# Design review: a minibinder for a sulfotransferase family protein

The target is a sulfotransferase family protein from Oscillatoriales.

Target sequence: MTRNKHIALWTCPRSRSTLMARAFEQLDGCLIFDEPLYALYLLKHGFDHPHRQAIIESCETNYENVIQQLTGNLPNGVSFSFQKYIAKHALPQFSRDWLKSLHNFFFN

Starting minibinder: MDIEELKEELIDAIETNTPEEYPIDSDDAKELFEAVIMAIAIKAILKDPDGDDKQYSIDIYEEDNYIYITITRIDDDGKKVTVVIKIKVKIKKS

The two are predicted to dock like this:
């Protein structure tokens, strides 16, 4: 029985680091989550970002719902998810036990 | 996945896909090797539905036309297994 596969890439913010995500976007059966904790990070910080409010309004900001999206069952026809994370978005006040269900790759 | 097998596959993939005719920018080399590592790892994970490949730490370091790749697998009990790969590549000189 095939289990849901959630692949998590943890990297530093870099202007040139997106080639891999773009390649995976072209694959059938791959679901992409690009910095899925970012809206929560913006919500908890009062940073003056030009698009802060639009990002918060357009993304899921309920932490339990975000976890369910990242660890739950994949839609029919999807073989795995590829999730790109920035480490500073994983705020210390939030539970991290759910990360254990992901296949985590930390690039320094 | 077997970390020594990963090391062998990575060396082979890099030697096959590294351009010999043109020096490569240091940041481009790191991005290429990140992509190769992820492609191999994803292939292995998809073929082993019950595998426990939960946490890997990767450091890619360039010095003097050598790329050093350190891969550490961290098991659920916190035990670490490390491999180091040293690869000669042509790096674009400023």
């Amino acid at each position: 029985m095939t289990r849901n596969k959630h692949i998590a890439l943890w990297t530093c913010p870099r202007s040139r680091s997106t080639l891999m995500a773009r390649a995976f976007e072209q694959l059938d059966g791959c679901l992409i989550f690009d910095e899925p904790l970012y809206a929560l990070y913006l919500l908890k910080h009062g940073f003056d970002h030009p698009h802060r409010q639009a990002i918060i309004e357009s993304c899921e900001t309920n932490y339990e719902n975000v976890i369910q999206q990242l660890t739950g069952n994949l839609p029919n026809g999807v073989s795995f998810s590829f999730q790109k994370y920035i480490a500073k978005h994983a705020l210390p006040q939030f539970s991290r036990d759910w990360l254990k269900s992901l296949h985590n790759f930390f690039f320094n | 996945m077997d970390i020594e097998e990963l090391k062998e596959e990575l060396i082979d993939a890099i030697e096959t896909n590294t351009p010999e005719e043109y020096p490569i920018d240091s940041d481009d080399a790191k991005e290429l090797f990140e992509a190769v590592i992820m492609a191999i790892a994803i292939k292995a994970i998809l073929k082993d539905p019950d595998g426990d490949d939960k946490q890997y730490s990767i450091d890619i370091y360039e010095e003097d036309n050598y790329i050093y790749i350190t891969i550490t697998r961290i098991d659920d009990d916190g035990k670490k297994v490390t491999v180091v790969i040293k690869i000669k590549v042509k790096i674009k000189k400023s």

All structures and effects on binding here came from computational prediction, and none was measured.

## The second helix and its neighboring loop and strand

The first candidate made the binder replacements D28E/E34S in the second helix. Asp28 had no lasting contact with the target, while Glu34 lay against the target's Phe107. The pair was predicted to be neutral, and the starting design remained the incumbent. Glu28 found no partner and Ser34 still reached Phe107, so that contact apparently did not need a long side chain.

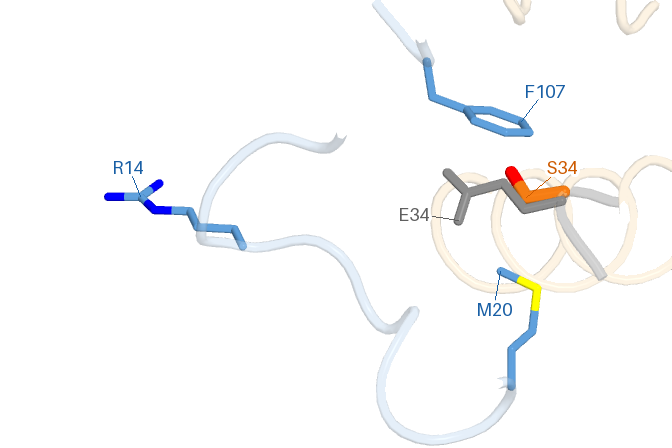
E34S is shown near the target's Arg14, Met20 and Phe107, with the old side chain in gray, the new one in orange and target residues in blue. Throughout, dashed lines are the polar contacts of just the one model drawn; the text follows the consensus of the predictions, so the two can differ.

Next came M38V/D53E/K54Q/Y56R. Met38 had nestled against the target's Met20, Phe105 and Phe107, and Asp53 had grazed its His103. Lys54 and Tyr56 had made backbone hydrogen bonds to the target's Asn104, with Tyr56 also bonding to its Phe106 and covering its Phe105. This candidate was expected to be a far weaker binder. It could not be placed reliably, perhaps because a shorter residue at 38 and a charge at 56 both undermined hydrophobic packing.

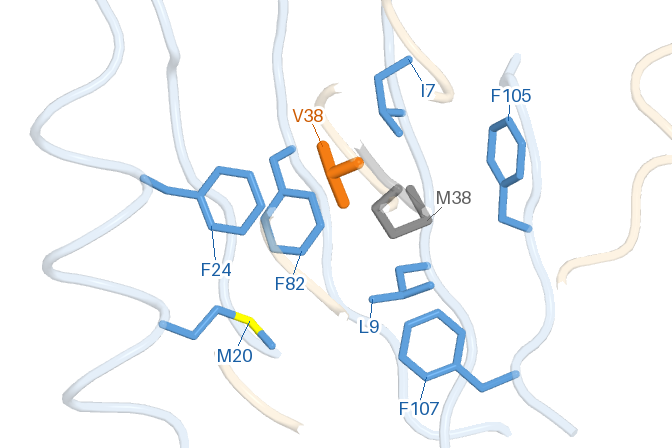
M38V is shown with the target's Met20, Phe105 and Phe107.

E34Q/L46D altered Glu34, beside the target's Phe107, and Leu46, which rested on the target's Lys5 and Phe80. The combination was predicted to be severely damaging, and no dependable complex emerged. A carboxylate facing a phenyl ring was a plausible cause, although Gln34 could not be cleared.

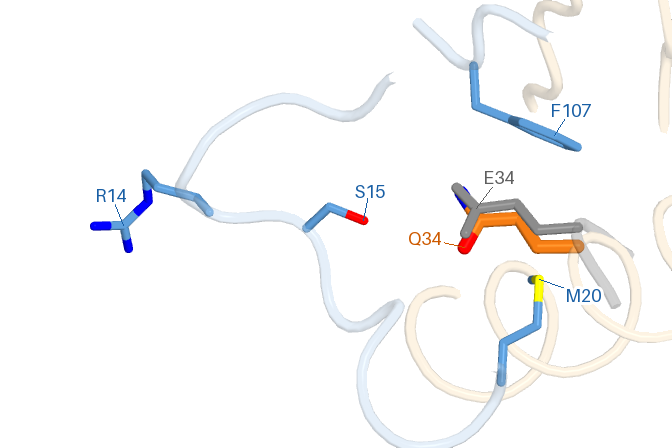
E34Q is shown with the target's Arg14, Met20 and Phe107.

L46T/I58K changed Leu46, the partner of the target's Lys5 and Phe80, along with strand residue Ile58. The isoleucine had packed against the target's Phe105 and Phe107 and hydrogen-bonded through its backbone to that chain's Phe106 and Asn108. Binding was predicted to be much weaker, with the arrangement left uncertain. Trading leucine and isoleucine for polar residues probably deprived the aromatic surface of suitable partners.

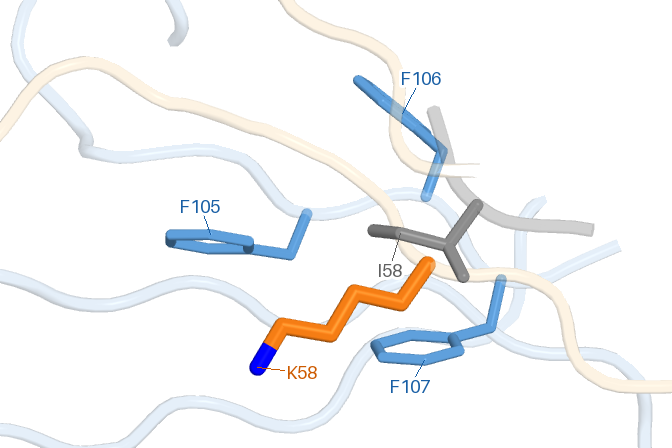
I58K, overlaid on the incumbent's pose, is shown with the target's Phe105, Phe106 and Phe107.

In E34D/S57T, the outgoing glutamate had touched the target's Phe107 and the serine had hydrogen-bonded to its Asn108. Though chemically conservative, the replacements were computed to be highly unfavorable. No trustworthy binding mode resulted, and the original contacts did not explain so large an effect.

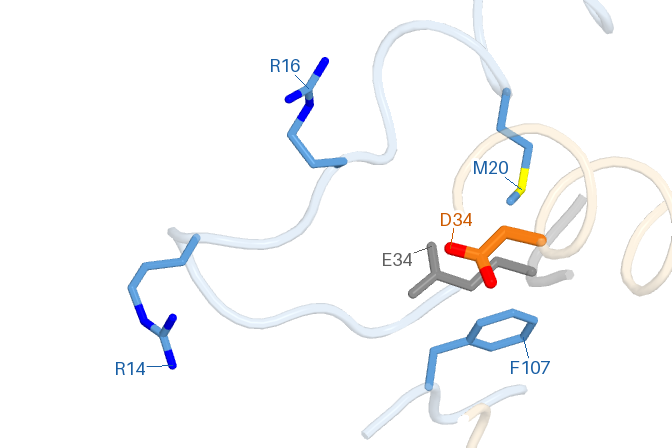
E34D is shown with the target's Arg14, Arg16, Met20 and Phe107.

## The loop and the first strand

D48E/K54S involved the loop after the helix, where Asp48 had a backbone hydrogen bond to the target's Lys5 and Lys54 had one to its Asn104. The result was predicted to be strongly deleterious and had no well-defined position on the target. Backbone bonds need no particular side chain, so the cause was unclear, though the loop's preferred shape might have changed.

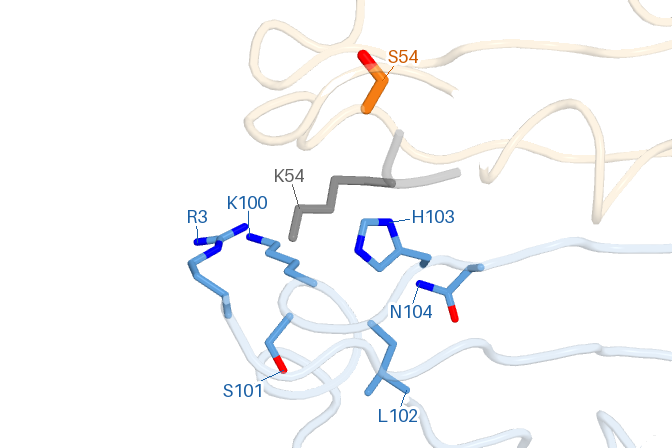
K54S, overlaid on the incumbent's pose, is shown with the target's His103 and Asn104.

K54A/S57F replaced Lys54, whose backbone paired with the target's Asn104, and Ser57, which hydrogen-bonded to the target's Asn108. This candidate was predicted to bind more tightly and became the incumbent. Phe57 settled against the target's Phe106, while Ala54 held no persistent contact in this model and backbone bonds from binder residues 48 and 58 were lost. Aromatic packing may have outweighed those losses, but neither replacement was tested alone.

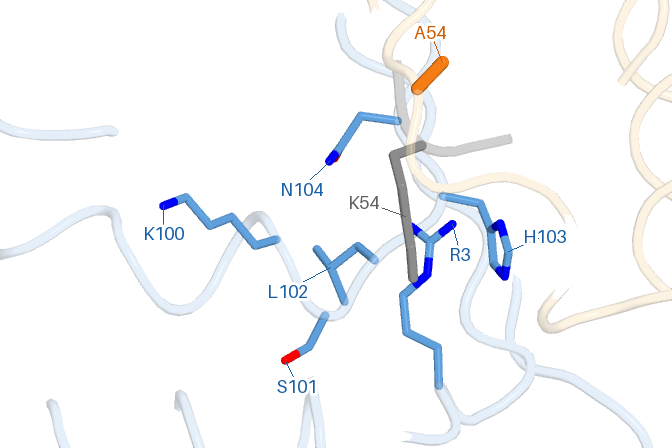
K54A is shown with the target's His103 and Asn104.

## Across the helix, loop and strand

E34Q/D50N/D52S/Y56Q followed. In the new incumbent, Glu34 formed a salt bridge with the target's Arg14 and touched its Met20 and Phe107. Asp50 met the target's Thr2 and Arg3, Asp52 brushed its Arg3 and His103, and Tyr56 covered its Phe105 while pairing with its strand. The candidate was expected to be a weaker binder. Gln34 kept the packing without the salt bridge, Asn50 lost a hydrogen bond to Arg3 as Ser52 gained one, and Gln56 retained the tyrosine's partners. Removing acids near target arginines, or the ring over Phe105, could have been responsible.

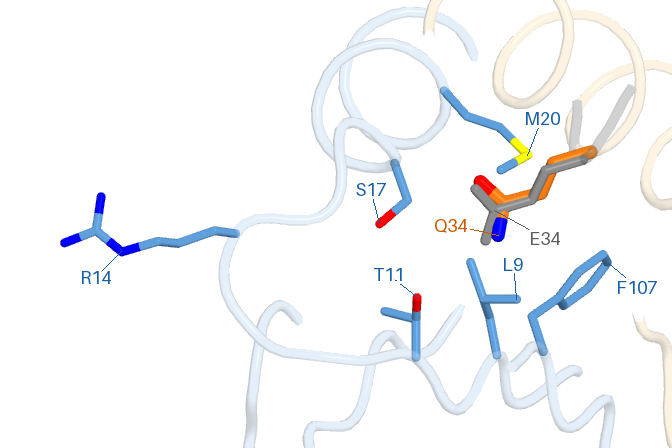
E34Q is shown with the target's Arg14, Met20 and Phe107.

Another candidate combined E34S/M38L/D53P/F57L. Glu34 had bridged to the target's Arg14, and Met38 had sat among its Leu9, Met20, Phe24, Phe105 and Phe107. Asp53 had skimmed the target's Arg3, and Phe57 had lain on its Phe106. The set was predicted to be tolerated, without displacing the incumbent. Ser34 gave up the salt bridge, Leu38 kept all the methionine's partners except Phe24, and Leu57 stayed on Phe106. Pro53 reached the target's Ser101 and His103. Leucine seemed an adequate hydrophobic substitute at both sites, unless the proline masked a cost.

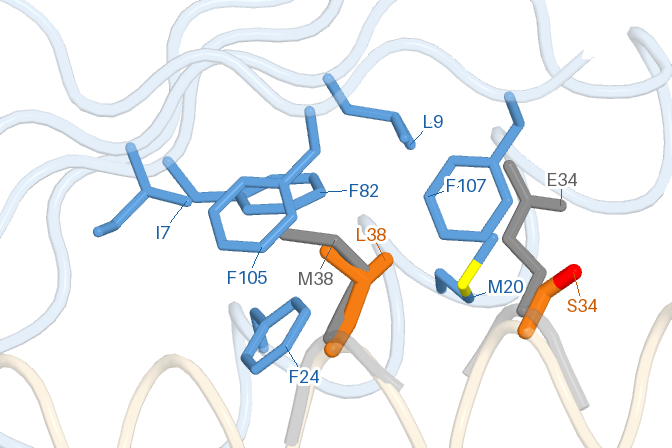
M38L and E34S are shown with the target's Met20, Phe24, Phe105 and Phe107.

E31L/G51E/D53P/V81S spanned the helix, loop and third strand. Glu31 had leaned on the target's Arg16 and Asp53 had lightly touched its Arg3, whereas Gly51 and Val81 had no regular partners. Together the replacements were predicted to be beneficial, and all were carried forward in a new incumbent. Leu31 still lay along Arg16, Glu51 made a backbone hydrogen bond to the target's Lys5, and Pro53 met its Ser101. Ser81 stayed out of contact. The unchanged Asp52 gained a salt bridge to Arg3, although bridges from Asp28 and Glu34 to the target's Arg16 and Arg14 disappeared. A better-seated loop was a reasonable explanation, but Pro53 had already appeared in a neutral set and could not take sole credit.

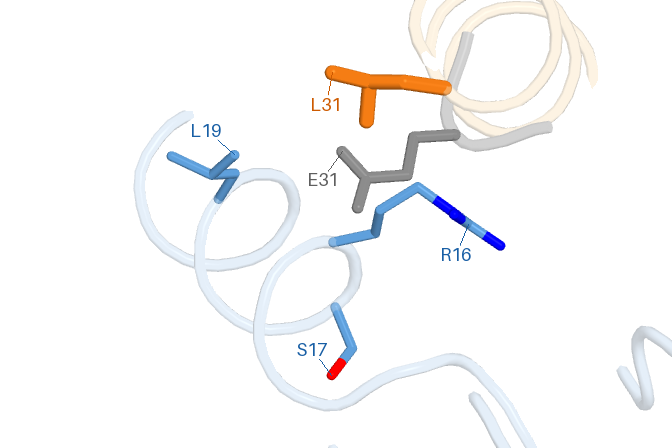
E31L is shown with the target's Arg16, Ser17 and Leu19.

E34D/P53S/A54L/Y56L was built on that design. There Glu34 bridged to the target's Arg16 and touched its Phe107, Pro53 met its Ser101, and Ala54 and Tyr56 paired with its strand, the tyrosine also covering its Phe105. The candidate was predicted to bind more weakly. The new residues preserved these contacts, and Leu54 added a backbone bond to the target's His103. However, Glu51 and Asp52 let go of the target's Lys5 and Arg3, and Ile60 left its Phe107. Losing the rigid proline may have loosened the loop.

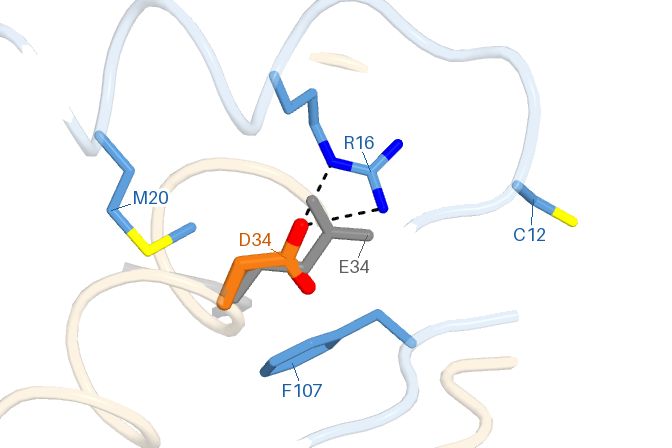
E34D is shown with the target's Arg16, Met20 and Phe107.

## The hydrophobic face and its edges

A35I/A41F enlarged helix residues Ala35, which just reached the target's Met20, and Ala41, which contacted its Phe105. Binding was predicted to be essentially unchanged, and the incumbent stayed. Ile35 only grazed the target's Met20 and Phe24, while Phe41 kept the alanine's partner. There appeared to be room for bulk but little reward for it.

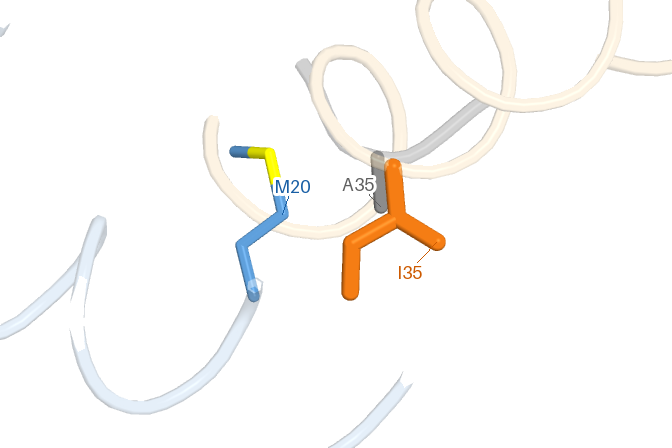
A35I is shown with the target's Met20.

L31D/A54L/F57R/I58Y changed Leu31 beside the target's Arg16 and Ala54 opposite its Asn104. It also replaced Phe57, on the target's Phe106, and Ile58, on its Phe105 and Phe107. The combination was computed to be unfavorable. Yet Asp31 gained a salt bridge to Arg16, Leu54 kept its backbone bond, Arg57 stayed on Phe106, and Tyr58 extended to the target's Leu9. The contacts gave no clear explanation, though arginine may have suited the phenyl ring less well or tyrosine may have crowded the site.

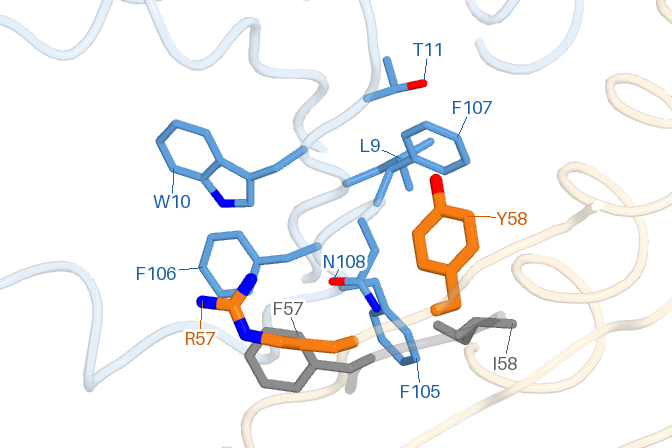
I58Y and F57R are shown with the target's Leu9, Phe105, Phe106 and Phe107.

With A35F/I42V, the helix exchanged Ala35, at the fringe of the target's Met20, and Ile42, which packed against its Ile7, Phe24 and Phe80. This was predicted to be neutral and was not retained. Phe35 made fuller contact with Met20 and reached the target's Ala23, and Val42 kept the isoleucine's partners. Either both changes mattered little or a gain offset a loss.

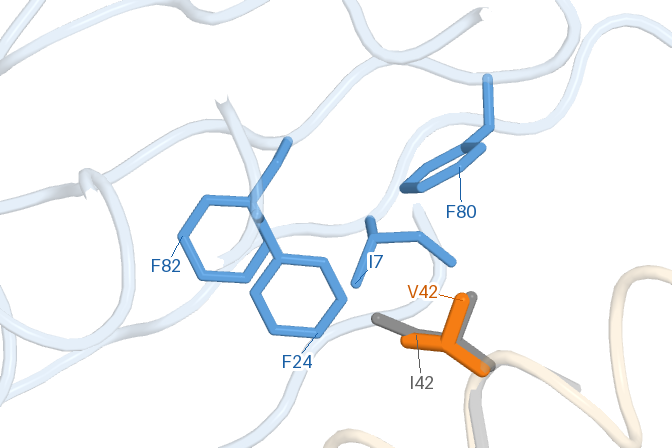
I42V is shown with the target's Ile7, Phe24 and Phe80.

E34S/D59N removed the charges of Glu34, partner to the target's Arg16 and Phe107, and Asp59, which touched and hydrogen-bonded to its Asn108. The candidate was expected to bind about as well as the incumbent, which was kept. Asn59 preserved the aspartate's contacts, and Ser34 retained only Phe107. The salt bridge therefore looked dispensable.

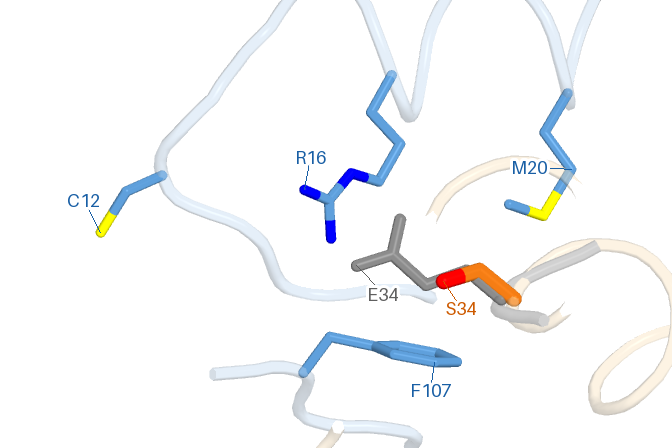
E34S is shown with the target's Arg16, Met20 and Phe107.

## Around the target's Lys5

P49N/E51D replaced loop residues whose backbones both hydrogen-bonded to the target's Lys5. The pair was predicted to be deleterious. Both bonds vanished, leaving only glancing contacts, and the binder shifted. Its helix gained contact with the target's Leu19, Met20 and Ala23 but lost some with its Phe24 and Phe107. The loop's shape probably helped position the helix.

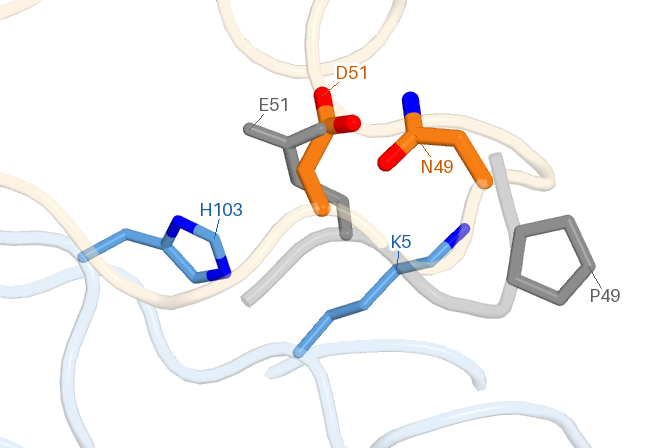
E51D and P49N are shown with the target's Lys5 and His103.

A39V/L46H altered Ala39, marginally in contact with the target's Phe24, and Leu46, which lay against its Lys5 and Phe80. Weaker binding was predicted. Val39 had no stable partner, His46 contacted the target's Ser79 and Phe80 but not Lys5, and Asp52 lost its salt bridge to the target's Arg3. Like the earlier aspartate and threonine, histidine may have been too polar here, although each came with another replacement.

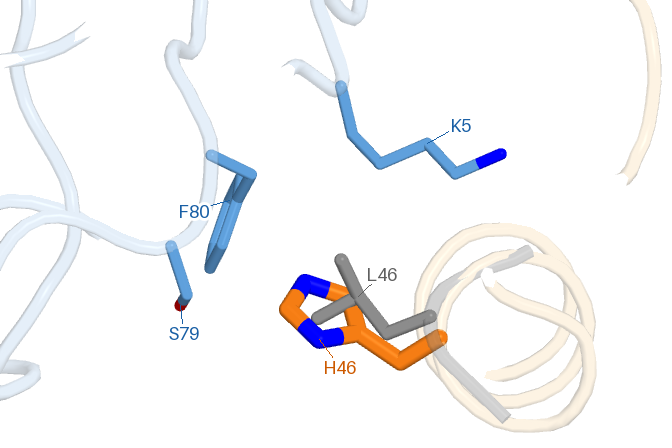
L46H is shown with the target's Lys5, Ser79 and Phe80.

## What the target wants

The best design carried E31L/G51E/D53P/K54A/S57F/V81S. It had a confidently modelled interface and was expected to be a far stronger binder than the start.

Final sequence: MDIEELKEELIDAIETNTPEEYPIDSDDAKLLFEAVIMAIAIKAILKDPDEDPAQYFIDIYEEDNYIYITITRIDDDGKKSTVVIKIKVKIKKS

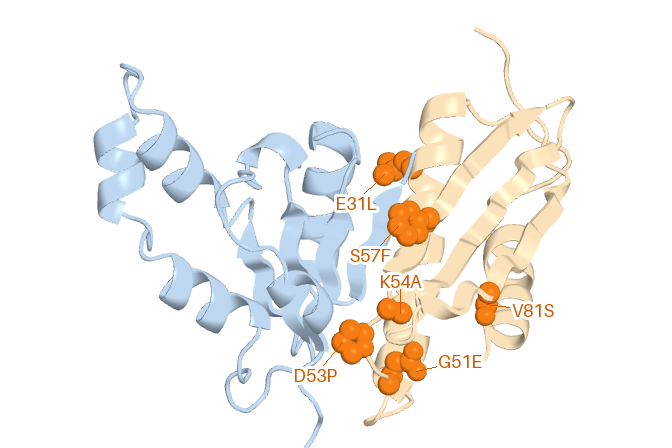
The whole final complex is shown with the target in pale blue, the binder in pale orange and side chains that differ from the start as orange spheres.

The predictions favored a hydrophobic helix face, with binder Ile37, Met38, Ala41, Ile42, Ile45 and Leu46 covering the target's Ile7, Met20, Phe24, Phe80, Phe105 and Phe107. Leucine at 38 and valine at 42 appeared acceptable, while extra bulk at 35 and 41 brought no net gain. At the helix edge, Leu31 sufficed beside the target's Arg16, and position 34 accepted glutamate or serine.

They also favored a binder strand paired with the target's Asn104 to Asn108. Tyr56, Ile58 and Ile60 covered the target's Phe105 and Phe107, phenylalanine or leucine at 57 covered its Phe106, and aspartate or asparagine at 59 hydrogen-bonded to its Asn108. The preferred loop, containing Pro49, Glu51, Pro53 and Ala54, presented backbone groups to the target's Lys5 and Asn104 and placed Asp52 by its Arg3.

The candidates predicted to bind more weakly suggested avoiding polar residues at 46, replacements for Tyr56, Ile58 or the loop prolines, and aspartate or glutamine at 34. Because every candidate combined replacements, these position-by-position preferences remained inferences.